# Side-chain swaps in a nanobody against a DUF86 protein

The target is a DUF86 domain-containing protein from the Rhizobium/Agrobacterium group. Its binding site is mostly helical, with a few loop residues, and mixes hydrophobic side chains with charged ones.

Target sequence: MSFDRGRLLDHIEQMEEAAENAIAFVSNSEKIDVIRDIKTQMAVSMALVILGESVAKVLRLNPHIGDDHPEIPWMKIKAMRNLVAHDYFELEFEVVWKTVREDLPQLLAQLRALRHIHAQGE

The binder is a nanobody of 121 residues that meets this site with its loops CDR1, CDR2 and CDR3.

Starting sequence: EVQLVESGGGLVQPGGSLRLSCAASGFFFSGISMSWVRQAPGKGLEWIGRIFVNGNTDYNPSLKSLVTISRDNSKNTLYLQMNSLRAEDTATYYCATVIYGLLSGDATDYWGQGTTVTVSS

Predicted starting complex, target first:
């Protein structure tokens, strides 16, 4: 329990950090300014990739977590990593913007609740 | 706010050609795929095709030989070229786009008000 729980909590925290970073990178920006800001777009994209990689590690350590916490879109987060990493130049900015501004805040709240539950242990 | 405004509809004879335009504003036009859809009187919606960010196109197989979709990103304008028109192509033509989040199943559909094409002798 203790080693696997500690590693699991670390990866959930990595998911939280990645989501927080993506949100923060655009939190004080207008959409039209981000459209013209390749550096910010690349930083957001990398945060989304890191988020998906952390999901893969969580699923490896706890294969049943998806069944226990179906409110978190585990498979969509994992698929997002592949889309962003492999199809970056086909990526639709309007979709990325909606993801960061609307989906990630909800996910972050869900991840915080999840980490709190697992920090309490068995 | 997102706005899509179709134009170029009207009366055309069978066998004729027509080019429809869709003026877009309120979003990053070059950063999203765009679609054409039509609705014949008393019928359901029929998807015509879409044009991707990279300019590649995907068409309804039944219409593929009759239509060409293009875009001009410098003018924020989507086009539909239609050839060899028949009475059955009489419809209201809409341009549309879908903006969705990668982690949600929720999508927002944006439609224009449409432009009417009538194919009649």
């Amino acid at each position: 329990m203790s080693f696997d729980r500690g590693r699991l909590l670390d990866h959930i925290e990595q998911m939280e950090e990645a989501a927080e970073n993506a949100i923060a990178f655009v939190s004080n920006s207008e959409k039209i300014d981000v459209i013209r800001d390749i550096k910010t777009q690349m930083a957001v994209s990398m945060a989304l990739v890191i988020l998906g990689e952390s999901v893969a590690k969580v699923l490896r350590l706890n294969p049943h977590i998806g069944d226990d916490h179906p409110e978190i879109p585990w498979m969509k987060i994992k698929a997002m990593r592949n889309l962003v990493a492999h199809d970056y130049f086909e990526l639709e900015f309007e979709v990325v913007w909606k993801t960061v501004r609307e989906d990630l805040p909800q996910l972050l709240a869900q991840l915080r609740a999840l980490r709190h539950i697992h920090a309490q242990g068995e | 706010e997102v706005q899509l405004v179709e134009s170029g509809g009207g009366l055309v004879q069978p066998g004729g050609s027509l080019r429809l335009s869709c003026a877009a504003s309120g979003f990053f036009f070059s950063g999203i795929s765009m679609s054409w859809v039509r609705q014949a009187p008393g019928k359901g919606l029929e998807w015509i095709g879409r044009i991707f960010v990279n300019g590649n196109t995907d068409y309804n197989p039944s219409l593929k030989s009759l239509v060409t979709i293009s875009r001009d990103n410098s003018k924020n304008t989507l086009y539909l070229q239609m050839n060899s028109l028949r009475a059955e192509d009489t419809a209201t033509y809409y341009c549309a786009t879908v903006i969705y989040g990668l982690l949600s199943g929720d999508a927002t559909d944006y439609w224009g008000q449409g432009t009417t094409v009538t194919v009649s002798s």

Residues are numbered sequentially along each chain, not by an antibody convention. All structures and binding outcomes here come from computation, not measurement. Each trial makes a swap in the reference, meaning the best design so far, beginning with the starting sequence.

## Trial 1: Gly31 to Lys

Changing Gly31 to Lys likely makes the nanobody a far looser binder than the reference. In CDR1, Gly31 forms a backbone-to-backbone hydrogen bond with the target's Phe93. With lysine, no reliable bound structure emerges. Such a close approach of main chains may leave little room for a side chain, and glycine stays.

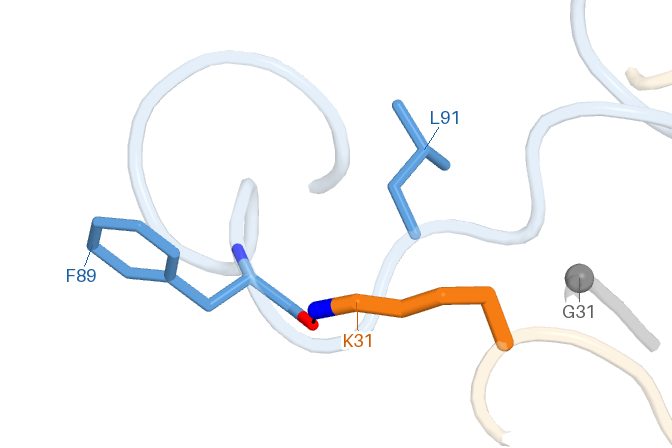
Gly31 to Lys near target Phe89 and Leu91, with the old residue in gray, the new in orange and the target's residues in blue. Each close-up shows one of several predicted models, with close polar atoms joined by dashes; the text counts only contacts that most of the models share.

## Trial 2: Ser104 to Gly

Grafting the Ser104 to Gly swap onto the reference loosens its predicted grip. This CDR3 serine hydrogen-bonds to the target's Asp103 through both backbone and side chain. Glycine makes backbone bonds to target Lys76 and Asp103, and the binder's Leu103 gains contact with target Thr99. These apparently cannot replace the bond from hydroxyl to carboxylate, so serine is kept.

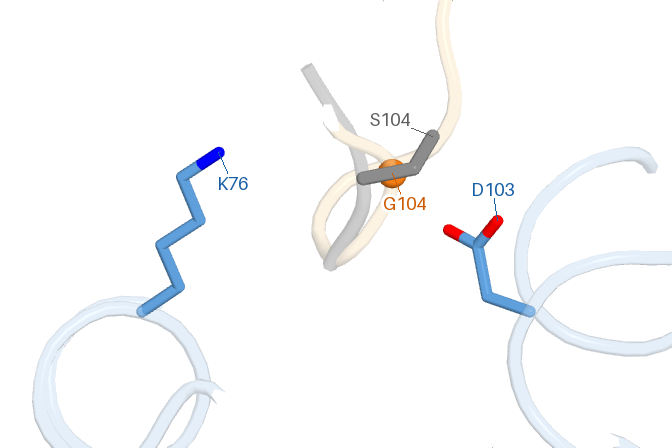
Ser104 to Gly, with target Lys76 and Asp103.

## Trial 3: Gly31 to Ser

Swap Gly31 to Ser and the nanobody ends up a much weaker binder in the prediction. As with lysine, a complex in which Gly31 bonds to target Phe93 gives way to an uncertain placement. Serine is small and neutral, so this position probably needs glycine itself, for its compactness or its backbone freedom. The reference stands.

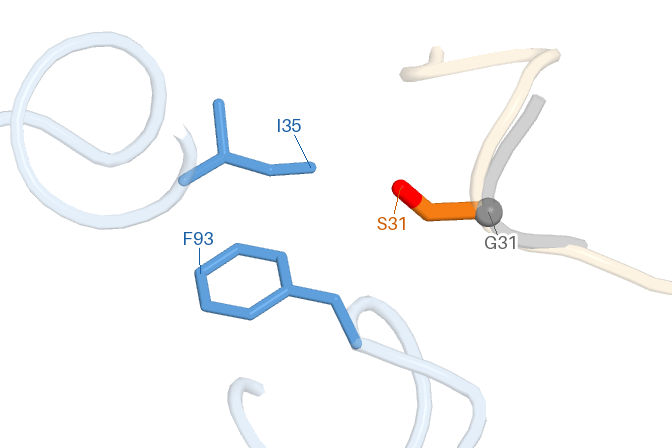
Gly31 to Ser, with target Ile35 and Phe93.

## Trial 4: Phe28 to Tyr

Modelling Phe28 to Tyr suggests better binding to the target. Either ring at this CDR1 position rests against target Ile35, Phe93 and Glu94, while the backbone hydrogen-bonds to that glutamate. Tyrosine's hydroxyl may suit the partly polar surroundings, but the unchanged contacts do not explain the gain. Tyr28 enters the reference.

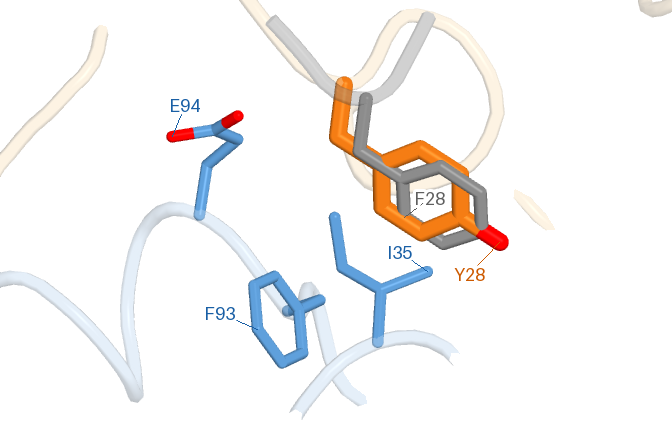
Phe28 to Tyr, with target Ile35, Phe93 and Glu94.

## Trial 5: Gly101 to Ala

Gly101 to Ala is predicted to make a tighter binder than the reference. In CDR3, glycine only grazes target Val95, Lys98, Thr99 and Asp103. Alanine packs against that lysine, as the binder's Ile99 now does, although Ser104 loses a backbone bond to target Lys76. The added methyl plausibly fills a small gap and steadies the loop. Ala101 is carried forward.

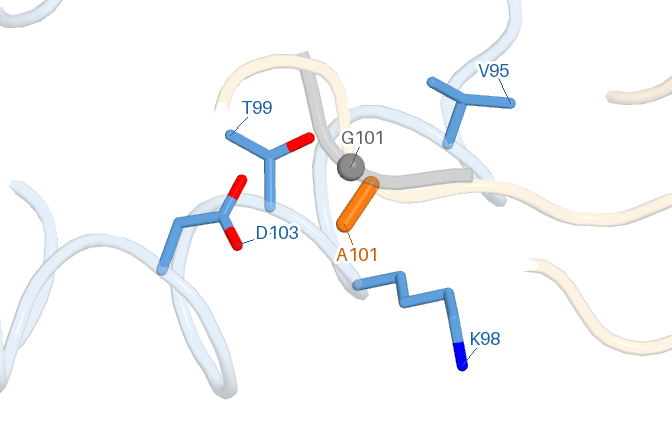
Gly101 to Ala, with target Val95, Lys98, Thr99 and Asp103.

## Trial 6: Ser33 to Tyr

Introducing Ser33 to Tyr greatly loosens the reference's modelled grip. In CDR1, serine holds the target's Glu92 through backbone and side-chain hydrogen bonds. Tyrosine finds no lasting contact, and the binder's Leu102 parts from target Leu83. Both side chains carry a hydroxyl, but the ring probably places it too far out to serve the same carboxylate. Serine remains.

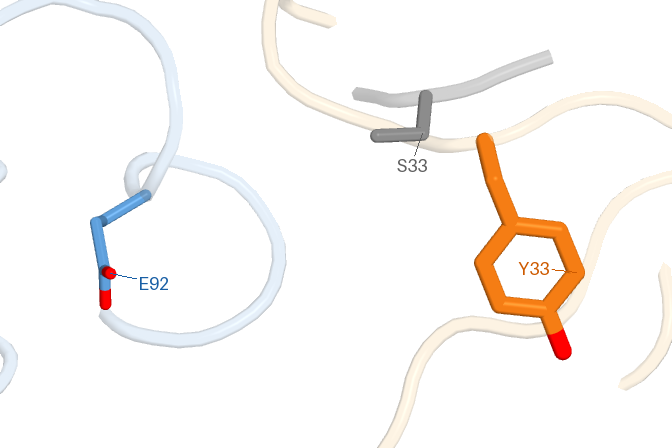
Ser33 to Tyr, with target Glu92.

## Trial 7: Ile99 to Leu

Swap Ile99 to Leu and the binder is expected to end up weaker. This CDR3 isoleucine lies against target Glu94 and Lys98. Leucine keeps both and adds target Val95, but the binder's Ile32 loses its packing on target Glu92. The different branching may shift the fit at CDR1's expense, so that a local gain becomes a net loss. Isoleucine is retained.

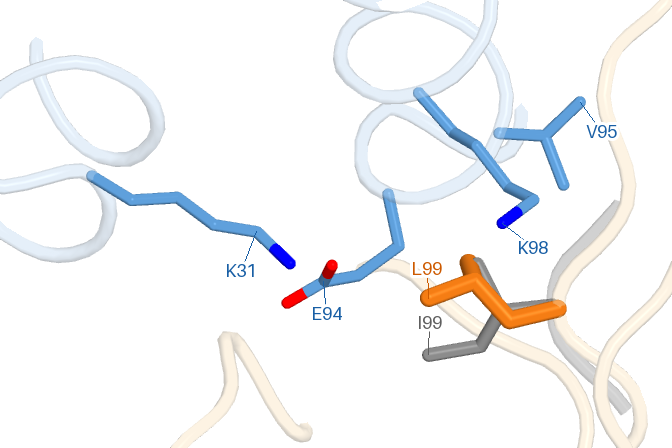
Ile99 to Leu, with target Glu94, Val95 and Lys98.

## Trial 8: Ser104 to Gly

Modelling Ser104 to Gly, now alongside Tyr28 and Ala101, suggests much poorer binding. Serine's hydrogen bonds to target Asp103 vanish, and glycine merely brushes that residue and target Lys76. The binder's Ile99 also leaves target Lys98. New contacts, from Ala101 to target Thr99 and from the Gly105 backbone to target Asp103, apparently fail to compensate. The cost of a swap can thus depend on its background. Serine again stays.

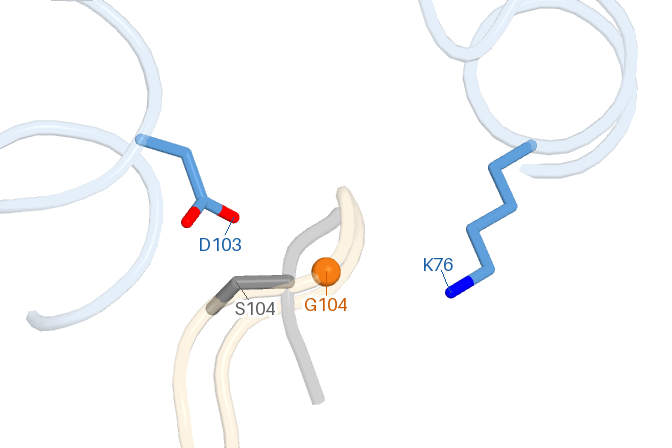
Ser104 to Gly, shown beside target Lys76 and Asp103.

## Trial 9: Leu103 to His

Leu103 to His is predicted to make a far looser binder. This CDR3 leucine nestles among target Pro73, Lys76, Ile77, Met80 and Asp103, with backbone bonds to the lysine and aspartate. The histidine variant cannot be placed with confidence and is set aside. A flat, polar ring presumably matches this largely hydrophobic patch poorly.

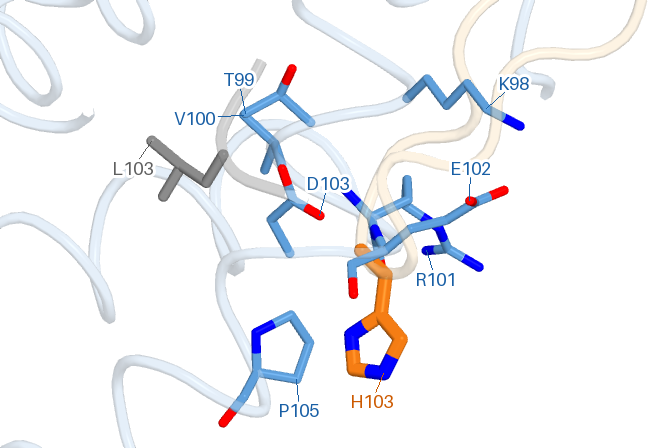
Leu103 to His, laid onto the reference pose, with target residues including Thr99, Glu102 and Asp103.

## Trial 10: Leu102 to Glu

Grafting the Leu102 to Glu swap onto the reference sharply loosens its predicted grip. In CDR3, Leu102 contacts target Met80, Leu83, Val95 and Thr99, and its backbone bonds to the threonine. Glutamate yields no dependable complex, probably because it would bury a charge on a mostly nonpolar surface. Leucine is kept.

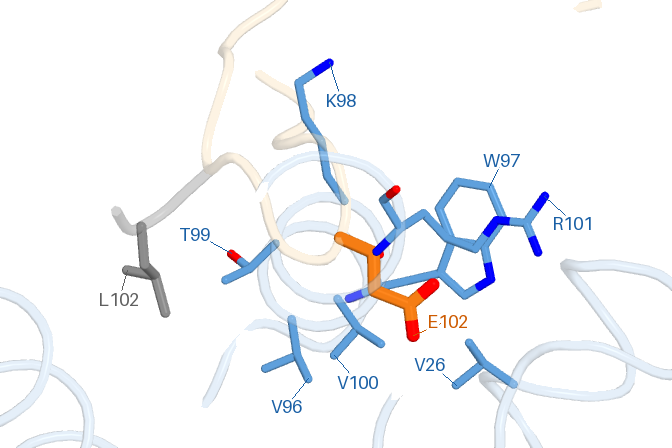
Leu102 to Glu, laid onto the reference pose, with target residues including Val96, Trp97, Lys98 and Thr99.

## Trial 11: Val53 to Ala

Swap Val53 to Ala and the computed binding ends up much weaker. The CDR2 valine leans on target Glu92, whereas alanine makes no persistent contact. The backbone bond between the binder's Gly31 and target Phe93 also disappears, which suggests that valine's bulk helps seat CDR1. The reference is unchanged.

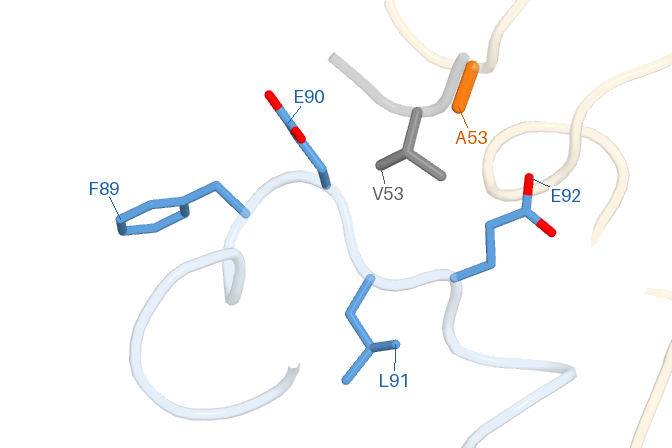
Val53 to Ala, with target Phe89, Glu90, Leu91 and Glu92.

## Trial 12: Val53 to Trp

Modelling Val53 to Trp suggests far poorer binding. Tryptophan trades target Glu92 for packing on target Phe89 and Glu90 and a hydrogen bond to the phenylalanine's backbone, while Ile99 gains target Val95. CDR1, however, loses the contacts of Tyr28 with target Glu94, Gly31 with target Phe93, and Ile32 with target Glu92. Both a smaller and a larger residue disturb CDR1, so valine seems well sized, and it stays.

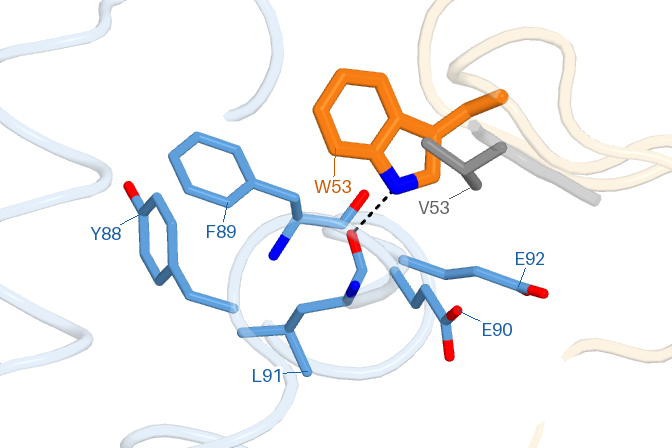
Val53 to Trp, with target Tyr88 through Glu92.

## Trial 13: Thr108 to Asp

Thr108 to Asp is expected to make a tighter binder than the reference. This CDR3 threonine scarcely reaches target Lys98, but aspartate forms a salt bridge with it. The binder's Tyr28 also gains a hydrogen bond to target Gln41. Pairing opposite charges at a previously underused position is the likely benefit, and Asp108 joins the reference.

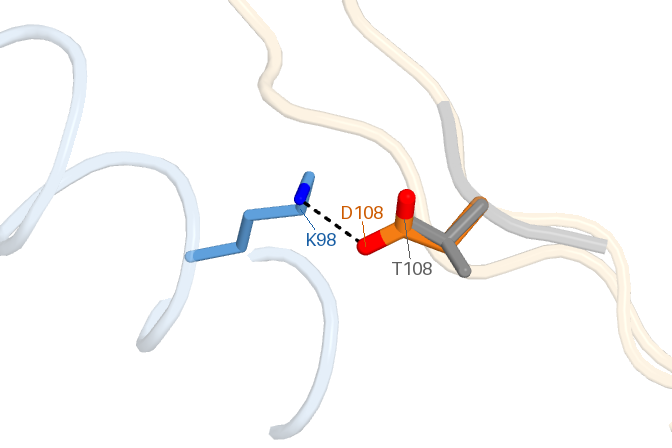
Thr108 to Asp, with target Lys98.

## Trial 14: Ser104 to Glu

Introducing Ser104 to Glu greatly loosens the predicted grip, leaving no trustworthy bound arrangement. Serine's hydroxyl can donate a hydrogen bond to target Asp103, whereas glutamate would bring a like charge toward it. Together with the glycine results, this points to a need for a side-chain donor. Serine is retained.

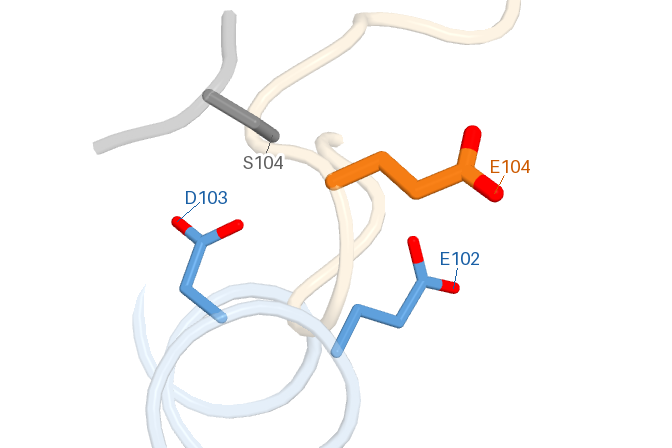
Ser104 to Glu, laid onto the reference pose, with target Glu102 and Asp103.

## Trial 15: Leu103 to Val

Swap Leu103 to Val and the modelled binder ends up weaker. Valine still touches target Pro73, Ile77, Met80 and Asp103, but loses both packing and backbone bonding with target Lys76. Elsewhere, Tyr28 lets go of target Arg36 and Gln41, and Leu102 of target Leu83. Valine seems to offer suitable chemistry with too little reach, so leucine remains.

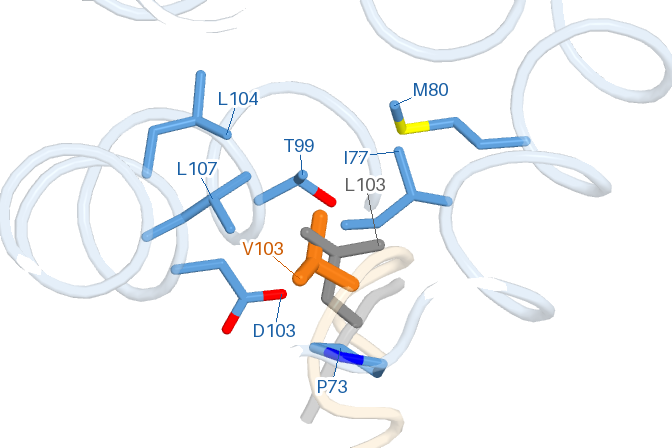
Leu103 to Val, with target residues including Pro73, Ile77, Met80 and Asp103.

## Trial 16: Leu103 to Asp

Modelling Leu103 to Asp suggests much poorer binding, with no credible complex to inspect. Aspartate branches much as leucine does, but would put a negative charge beside target Ile77, Met80 and Asp103. Since valine costs less than histidine or aspartate, hydrophobic character appears to matter most here, followed by length. The swap is dropped.

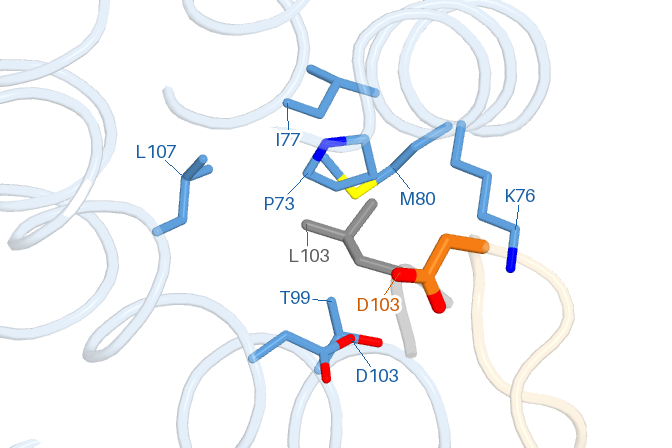
Leu103 to Asp, laid onto the reference pose, with target residues including Lys76, Ile77, Met80 and Asp103.

## Trial 17: Asp106 to Tyr

Asp106 to Tyr is predicted to make the binder neither appreciably tighter nor looser. Either residue at this CDR3 position only skims target Lys98, which may explain the tolerance. In the variant, the binder's Asp108 lies near the like charge of target Glu102, without evident net cost. The reference keeps Asp106.

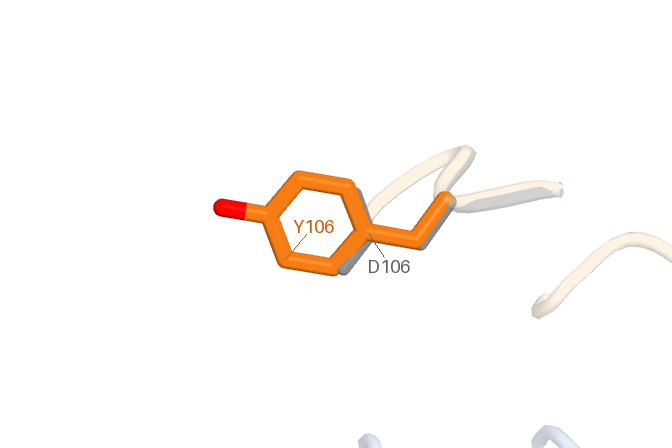
Asp106 to Tyr, with no target residue near enough to be drawn.

## Trial 18: Asn54 to Pro

Grafting the Asn54 to Pro swap onto the reference leaves its predicted grip about the same. In CDR2, asparagine both hydrogen-bonds to and rests against target Glu90, while proline keeps only the packing. The bond may be worth little, or proline's rigidity may offset its loss. Asparagine stays.

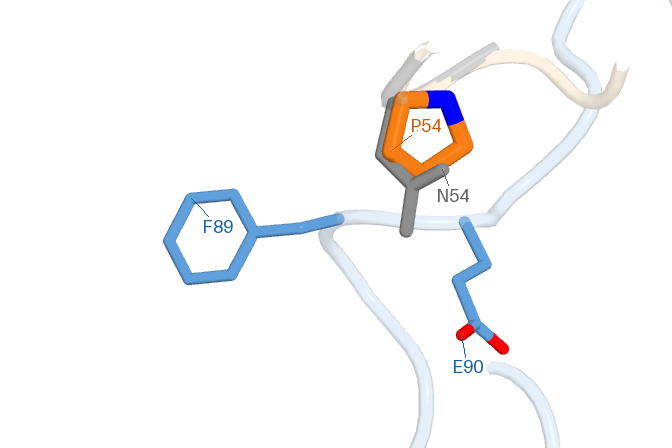
Asn54 to Pro, with target Phe89 and Glu90.

## The final design

The best design overall carries Phe28 to Tyr, Gly101 to Ala and Thr108 to Asp. It is predicted to bind far better than the start, and its interface is modelled with confidence.

Final sequence: EVQLVESGGGLVQPGGSLRLSCAASGFYFSGISMSWVRQAPGKGLEWIGRIFVNGNTDYNPSLKSLVTISRDNSKNTLYLQMNSLRAEDTATYYCATVIYALLSGDADDYWGQGTTVTVSS

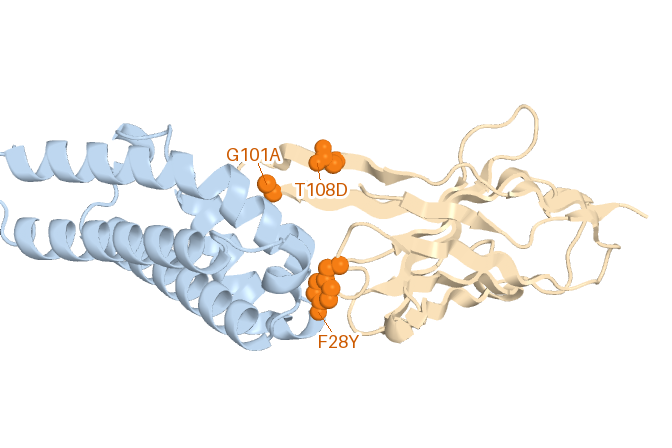
The whole final complex, with the target in pale blue, the binder in pale orange and the side chains that differ from the start as orange spheres.

## What this target wants from a binder

In CDR3, the predictions favor leucines at 102 and 103 to cover the hydrophobic surface around target Ile77, Met80 and Val95, followed by a small hydrogen-bond donor, Ser104, for target Asp103. They also favor surrounding target Lys98 with packing from the binder's Ile99 and Ala101 and an opposite charge from its Asp108.

In CDR1 and CDR2, they favor a close fit along target Glu92 to Glu94: tyrosine at binder position 28, glycine at 31 for the backbone approach, serine at 33 for hydrogen bonding and a medium-sized valine at 53. Binder positions 54 and 106 tolerate the swaps tried.

The predictions argue against a side chain at binder position 31, bulk at 33, a marked size change at 53 and leucine at 99. They also disfavor an acid at 102, polar or shorter residues at 103, and loss of the hydroxyl at 104. New contacts appear to be a poor trade when they unseat CDR1.